Swaps in an antibody Fv against an Oscillospiraceae sporulation protein

The target was a sporulation protein from an Oscillospiraceae bacterium, possibly a single domain of it: MRQKSDLLARAIRYLDIPREALPGGFGITVSGQSSMTVRGCRRILHYSAERIRLLLGGKRALSICGRGLVCTVFEGGQATVEGLIETIGFEEVKRDAP

The starting Fv, with heavy (HC) and light (LC) chains each numbered sequentially, was: VH: QVQLVESGGGVVQPGTSLRLSCAASGFTFSSYVMHWVRQAPGKGLEWVAIIFDDGSVKYYADSVKGRFTISRDNSRNTLYLQMNSLRAEDTAVYYCAKERKDSGGEPTNVLEHWGQGTLVTVSS VL: DIQMTQSPSTLSASVGDRVTITCRASQSIYDDLAWYQQKPGKAPKLLIYKADTLQSGVPLRFSGSGSGTEFTLTISSLQPDDFATYYCQQNDQYATFGQGTKVEIK

Here is the predicted structure of the unmutated complex.
């Protein structure tokens, strides 16, 4: 049972694969409180100067709260958010029902 | 009832500009993400552009990036597509479409209502 | 970009036939797939979203299934009103449409 996950984990370390390159993976880099790069994001769920919400892999979203927030880059599964970043949190995506 | 009415299509020469409009009614226009989708005669559907409810986020297909600009006027319930440097390949029926919100009120990229379209013909 | 491939491109069928159309994505789009119907000279109409959920007002003979990379649209008993072109659309990373499947009278 755990043998397959253990083999995959060892292969990932051996090949030095970044986690954001794996299915459902993502990576986040924050420079101070002024700039943030998110890798492995799929689309924008909400956008305002106070809150940006990004869809990650699987059913997870990233919520970025602050002031003067702008998304200066969004392409190739990567987003760059600039402004005063105050909070960063992970949220589950709500189920979509008719 | 939701209505979307496109206008501004016509026959134009390559290299010129044209502005399309989409008049919206029957829903709170300012709360919805809007799309432009086009269809060349006898061909399939091609997504063109998307604009978020407050106009803050815009995306374009690679085929039109740099030449087309999507915009909206929420006080007039109107969506726009400014088309510059038109090419023969831009010949199509252009549809305005309203995006469905999910149960949490967030964007889905699902196009639940469409206008009847306006024809743009680019020929010399 | 996520590529969407439909098959078949054209399908001939009779009233009452069971019709199945497939759509494949070049990478996993989870269940973020919609189906649209377009009749000649008319705008597309949403049939199904989230791979398997019928839009309001769509007849129950329409159904959708699939997840990940492979999806199907089924019409259980084809009606005269169903002769149209059908498009799939991934809505995971903005929007990409399949090339369409035309359902014609046999």
């Amino acid at each position: 049972m755990r043998q397959k996950s253990d083999l995959l984990a060892r292969a990932i370390r051996y090949l030095d694969i970044p986690r954001e390159a794996l299915p459902g993976g993502f990576g986040i880099t924050v420079s101070g409180q002024s700039s943030m790069t998110v890798r492995g994001c799929r689309r924008i769920l909400h956008y305002s100067a106070e809150r940006i919400r990004l869809l990650l892999g699987g059913k997870r979203a990233l919520s970025i709260c602050g002031r003067g927030l702008v998304c200066t880059v969004f392409e190739g599964g990567q987003a760059t958010v600039e402004g005063l970043i105050e909070t960063i949190g992970f949220e589950e995506v709500k189920r979509d029902a008719p | 009832q939701v209505q979307l009415v496109e206008s501004g299509g016509g026959v134009v020469q390559p290299g010129t500009s044209l502005r399309l409009s989409c008049a919206a009614s029957g829903f709170t226009f300012s709360s919805y993400v809007m799309h432009w989708v086009r269809q060349a005669p006898g061909k399939g559907l091609e997504w063109v552009a998307i604009i978020f409810d407050d106009g803050s986020v815009k995306y374009y297909a690679d085929s039109v990036k740099g030449r087309f600009t999507i915009s909206r006027d929420n006080s007039r319930n109107t969506l726009y597509l400014q088309m510059n440097s038109l090419r023969a390949e831009d010949t199509a029926v252009y549809y305005c479409a309203k995006e469905r919100k999910d149960s949490g009120g967030e964007p889905t990229n699902v196009l639940e209502h469409w206008g009847q379209g306006t024809l743009v013909t680019v020929s010399s | 970009d996520i590529q969407m491939t439909q098959s078949p491109s054209t399908l001939s069928a009779s009233v009452g036939d069971r019709v199945t159309i497939t759509c494949r994505a070049s990478q996993s789009i989870y269940d973020d797939l919609a189906w649209y119907q377009q009749k000649p000279g008319k705008a597309p109409k949403l049939l199904i979203y989230k791979a398997d959920t019928l839009q309001s007002g769509v007849p129950l003979r329409f159904s959708g299934s699939g997840s990940g990379t492979e999806f199907t649209l089924t019409i259980s008993s084809l009606q005269p009103d169903d002769f149209a072109t059908y498009y799939c659309q991934q809505n995971d990373q903005y929007a990409t449409f399949g090339q369409g499947t035309k359902v014609e009278i046999k």

All structures and changes in binding described here were predicted by computation, and none was measured.

The first design put leucine in place of LC Asp92, which formed a salt bridge with target Arg42 and a backbone hydrogen bond to target Arg43. The swap was predicted to impair binding, and the complex could not be modelled reliably. Leucine probably deprived Arg42 of a useful countercharge.

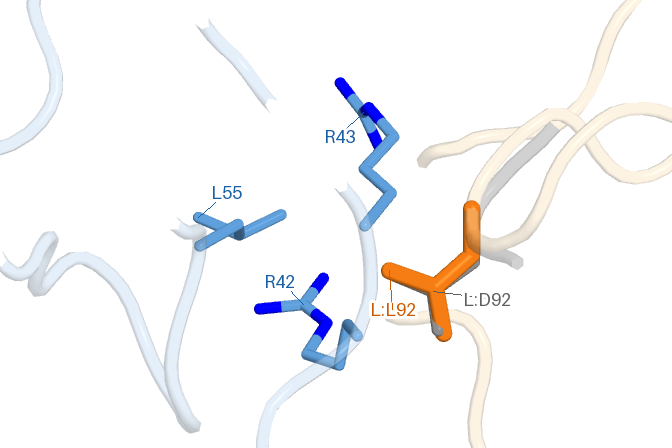
Leucine (orange) in place of LC Asp92 (gray), overlaid on the parent pose, with target Arg42, Arg43 and Leu55 (blue). These views use one predicted model apiece and draw its polar contacts as dashes; only those that persist from model to model count as bonds in the text.

Next came tryptophan in place of HC Gly104, together with threonine in place of LC Tyr49. The glycine had no consistent contact, while the framework tyrosine grazed target Asp96 and Pro98. The pair was predicted to impair binding. No dependable pose emerged, and such sparse contacts did not explain the loss.

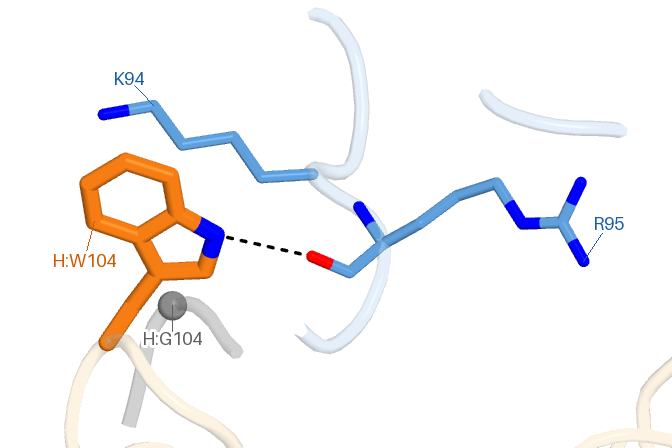
Tryptophan in place of HC Gly104, with target Lys94 and Arg95.

Aspartate in place of LC Tyr30 was combined with isoleucine in place of LC Tyr94. Tyr30 lay against target Arg42 and Gly58, hydrogen bonding to the latter's backbone, and Tyr94 rested on target Arg43 and Phe74. This design was predicted to impair binding, and its placement was uncertain. Lost aromatic packing was a plausible cause, at either position or both.

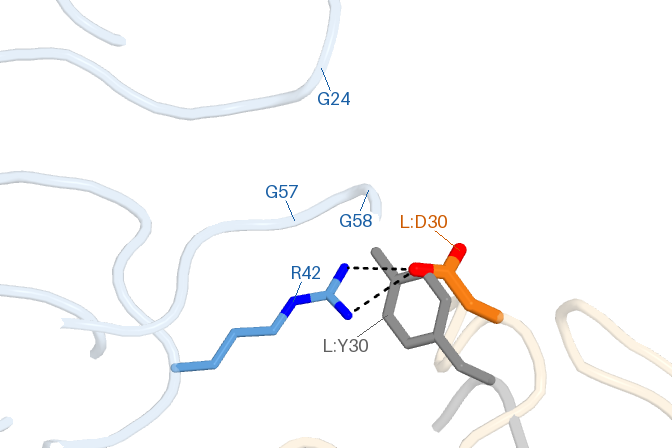
Aspartate in place of LC Tyr30, with target Arg42, Gly57 and Gly58.

In CDR-H3, methionine was tried in place of HC Glu106, the salt-bridge partner of target Arg53. The prediction was impaired binding, with no trustworthy pose. Methionine has similar reach but no charge, suggesting that the carboxylate mattered.

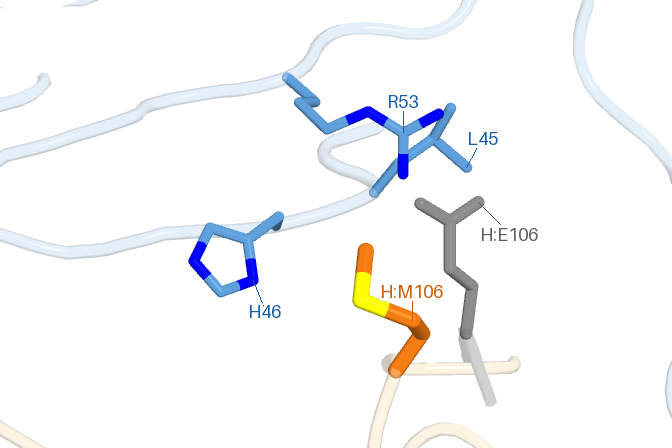
Methionine in place of HC Glu106, with target Leu45, His46 and Arg53.

Further along that loop, glutamate went in place of HC Asn109, which only brushed target Arg43. It was predicted to impair binding and gave no reliable complex. An acid near an arginine might have seemed attractive, and the contacts left the result unexplained.

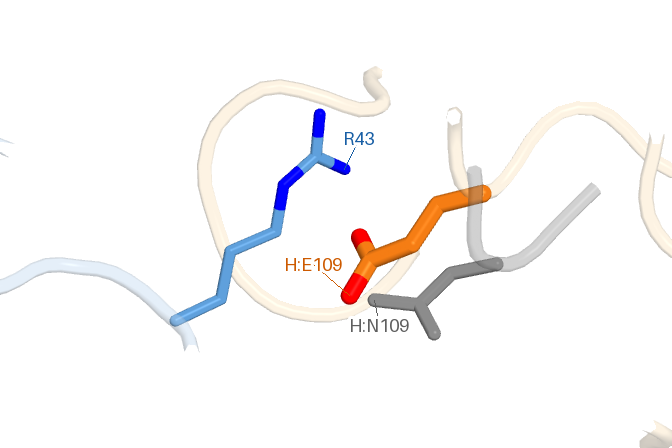
Glutamate in place of HC Asn109, with target Arg43.

Another design carried arginine in place of HC Ser103. The serine hydrogen bonded to the backbone of target Arg95 and, through its own backbone, to target Asp96. Predicted binding was about the same, so the parent sequence stayed. The arginine merely skimmed target Arg95 through Pro98, apparently trading hydrogen bonds for loose contact without net gain.

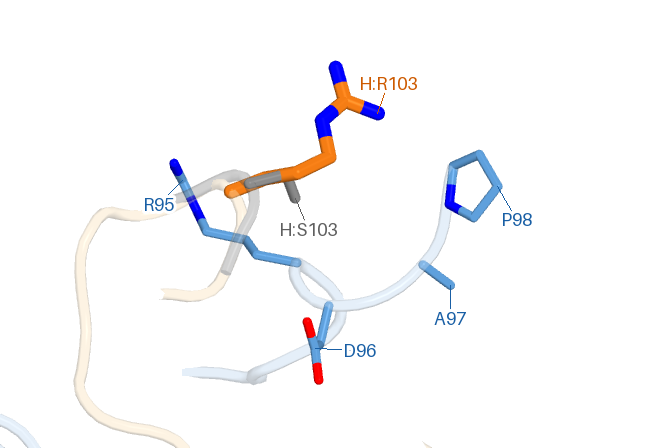
Arginine in place of HC Ser103, with target Arg95, Asp96, Ala97 and Pro98.

Tryptophan in place of HC Glu106 revisited the residue paired with target Arg53. This swap was predicted to impair binding and left the pose unresolved. As with methionine, hydrophobic bulk seemed a poor substitute for the salt bridge.

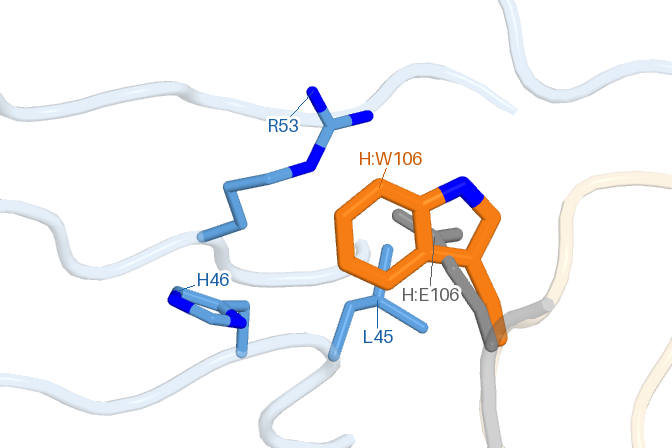
Tryptophan in place of HC Glu106, with target Leu45, His46 and Arg53.

Glutamate was then put in place of HC Thr108, which lightly touched target Arg43 and Asp96. Binding was predicted to be impaired. Repulsion from Asp96 may have contributed, although there was no dependable structure to support that reading.

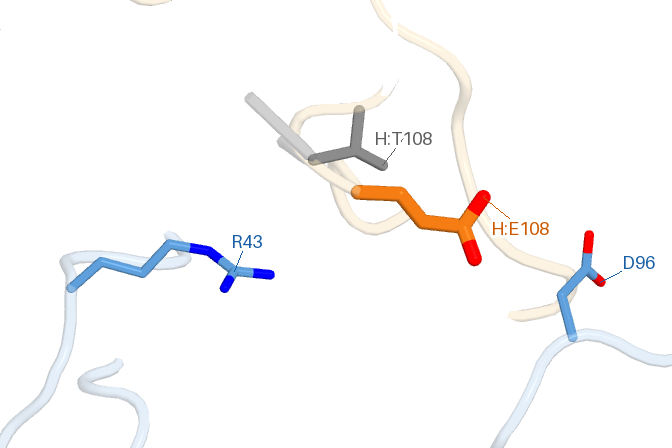
Glutamate in place of HC Thr108, with target Arg43 and Asp96.

The following design had serine in place of HC Pro107, whose ring sat against Leu45 in a target strand. It was predicted to improve binding and became the parent sequence. Serine kept that packing, and its backbone hydrogen bonded to target Arg43 and to the backbone of Leu45. Proline lacks an amide hydrogen, so replacing it probably let the loop pair with the strand. HC Glu106 also settled against target His46 and Arg53, while some packing elsewhere lapsed, including HC Tyr59 on target Phe74 and LC Tyr30 on target Arg42.

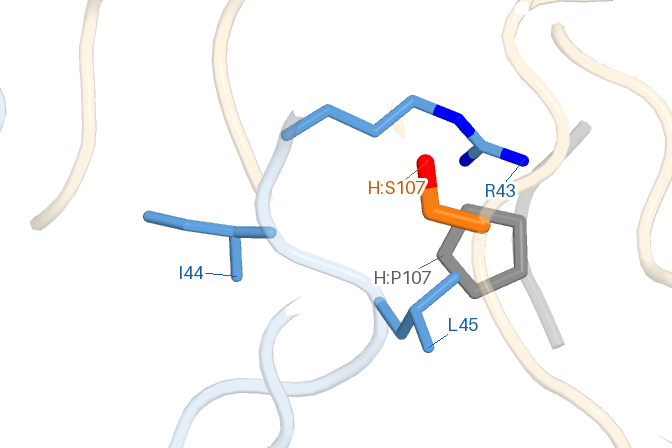
Serine in place of HC Pro107, with target Arg43, Ile44 and Leu45.

On this background, tyrosine went in place of HC Ser103, which now made only its backbone hydrogen bond to target Asp96. The prediction was improved binding, and the swap was carried forward. Tyrosine preserved the bond and lay along target Asp96, Ala97 and Pro98, where a flat ring probably fitted better than the flexible arginine had. The packing of HC Tyr59 and LC Tyr30 returned, though LC Asp31 lost its salt bridges and HC Ser107 its bond to target Arg43.

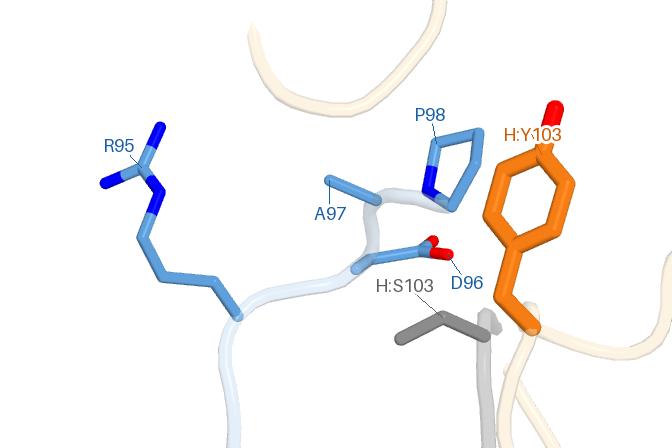
Tyrosine in place of HC Ser103, with target Arg95, Asp96, Ala97 and Pro98.

Next door, serine was tried in place of HC Gly104, which still had no stable partner. Predicted binding was essentially unchanged, and glycine was retained. The serine just reached target Lys94, presumably too lightly to matter.

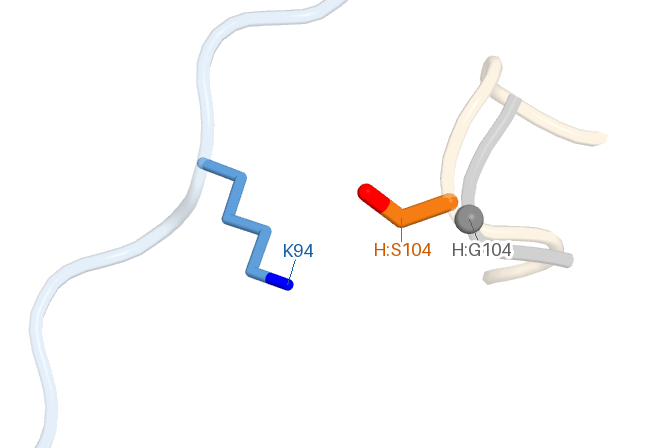
Serine in place of HC Gly104, with target Lys94.

In CDR-L3, histidine went in place of LC Gln93, which leaned on target Arg42. The swap was predicted to leave binding much as it was and was not kept. Histidine made the same contact, suggesting that either polar side chain could serve. Neighbouring LC Tyr94 picked up contacts with target Arg43 and Ile44 without evident benefit.

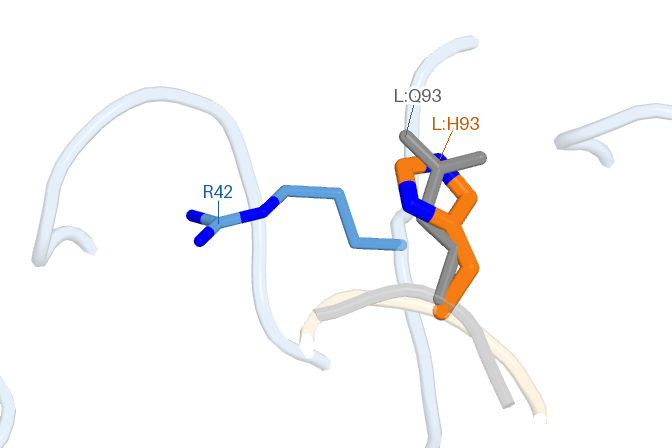
Histidine in place of LC Gln93, with target Arg42.

Threonine in place of HC Phe52 altered a CDR-H2 residue that rested on target Ile44 and Tyr47. It was predicted to impair binding. The smaller side chain scarcely reached Ile44 and no longer met Tyr47, so the ring was probably needed to cover this hydrophobic patch. The salt bridges from LC Asp32 to target Arg42 and Arg43 also disappeared, hinting at a wider shift.

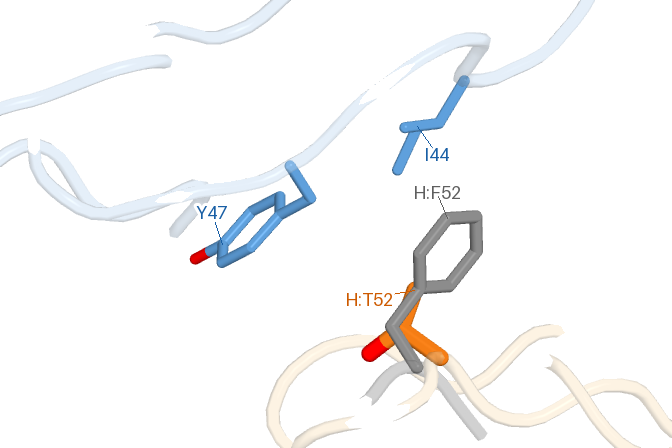
Threonine in place of HC Phe52, with target Ile44 and Tyr47.

Lysine in place of HC Asp102 came together with phenylalanine in place of HC Glu106. Asp102 lay against target Asp96, while Glu106 contacted target Leu45 and His46 and formed salt bridges with target Arg51 and Arg53. The combination was predicted to impair binding severely, and no credible pose was found. Losing the glutamate's charge fitted the earlier results, but the lysine's share could not be separated.

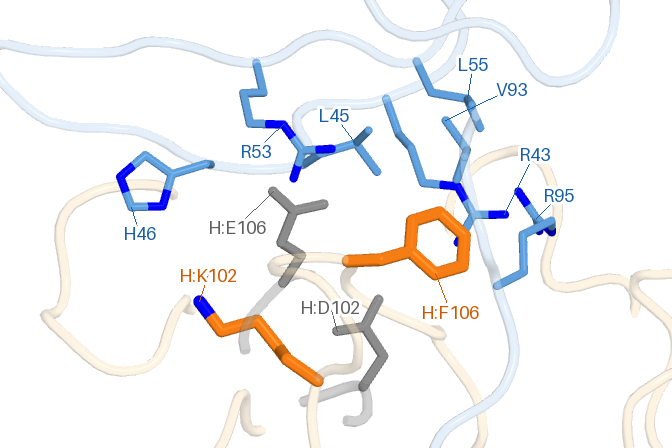
Lysine in place of HC Asp102 and phenylalanine in place of HC Glu106, with target Arg43, Leu45, His46, Arg53 and Arg95.

Leucine was put in place of HC Tyr103, which spanned target Asp96 to Pro98 and bonded to Asp96 through its backbone. Impaired binding was predicted. Leucine touched only target Ala97, the hydrogen bond was gone, and LC Asp32 lost its salt bridge to target Arg42. The site seemed to reward a broad ring more than hydrophobicity alone.

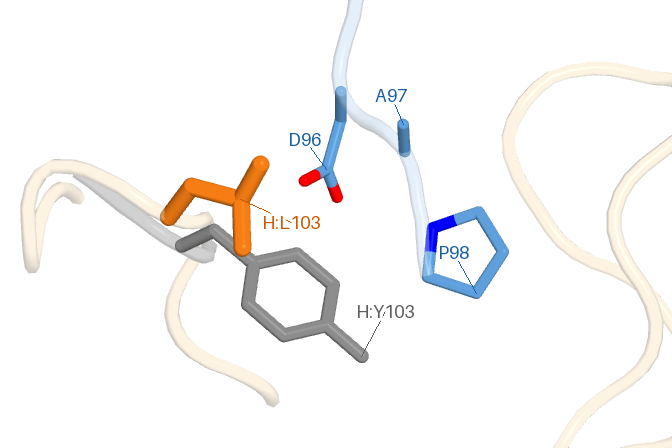
Leucine in place of HC Tyr103, with target Asp96, Ala97 and Pro98.

Another design combined phenylalanine in place of HC Ser107 with glutamine in place of HC Asn109. The serine packed against target Leu45 and paired with its backbone, while the asparagine grazed target Arg43. Together the swaps were predicted to improve binding, and both entered the parent sequence. Phenylalanine kept the backbone pairing and spread across target Ile44, Leu45, His46 and Tyr47, and the longer glutamine lay against Arg43. The added packing probably outweighed a new close approach between the like charges of HC Asp102 and target Asp96, though neither swap could be credited alone.

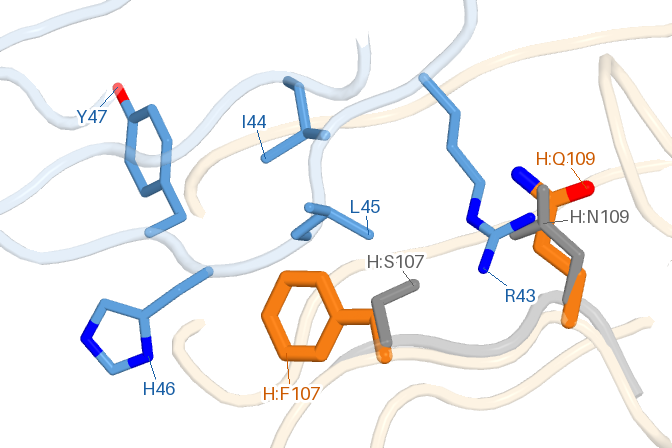
Phenylalanine in place of HC Ser107 and glutamine in place of HC Asn109, with target Arg43 through Tyr47.

Proline was tried in place of HC Glu106, which touched target Leu45 and still bridged to target Arg51 and Arg53. This was predicted to impair binding greatly, leaving no reliable model of the complex. Proline removed the charge and may also have distorted the backbone beside the strand pairing.

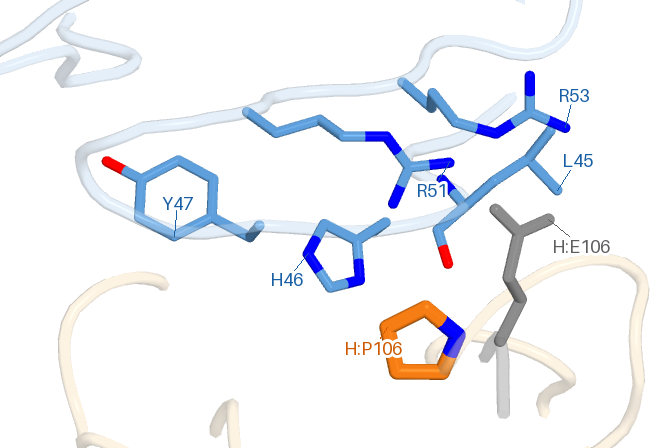
Proline in place of HC Glu106, overlaid on the parent pose, with target Leu45, Arg51 and Arg53.

The best design overall carried tyrosine in place of HC Ser103, phenylalanine in place of HC Pro107 and glutamine in place of HC Asn109, all in CDR-H3. These swaps were predicted to improve binding greatly over the start, with moderate confidence in the modelled interface.

Its sequence was: VH: QVQLVESGGGVVQPGTSLRLSCAASGFTFSSYVMHWVRQAPGKGLEWVAIIFDDGSVKYYADSVKGRFTISRDNSRNTLYLQMNSLRAEDTAVYYCAKERKDYGGEFTQVLEHWGQGTLVTVSS VL: DIQMTQSPSTLSASVGDRVTITCRASQSIYDDLAWYQQKPGKAPKLLIYKADTLQSGVPLRFSGSGSGTEFTLTISSLQPDDFATYYCQQNDQYATFGQGTKVEIK

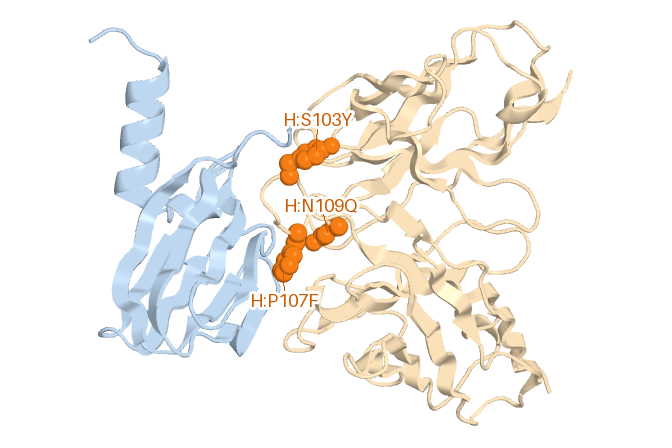
The whole final complex, with the target pale blue, the binder pale orange and side chains that differ from the start as orange spheres.

For this target, the predictions favored acids facing its arginines: HC Glu106 opposite target Arg51 and Arg53, and LC Asp92 opposite target Arg42. Salt bridges from LC Asp32 to target Arg42 and Arg43, and from HC Arg100 to target Asp96, also featured, though neither binder residue was swapped. Aromatic rings were favored at HC 52, over target Ile44 and Tyr47, and at HC 103, along target Asp96 to Pro98. HC 107 appeared to need a backbone free to pair with target Leu45, and did best as phenylalanine alongside HC Gln109.

The predictions argued against uncharged residues at HC 106 or LC 92, proline at HC 106 or 107, smaller nonaromatic side chains at HC 52 or 103, and removing LC Tyr30 and Tyr94 together. They also disfavored glutamate at HC 108 or 109, so a nearby target arginine was not in itself a reason to add an acid.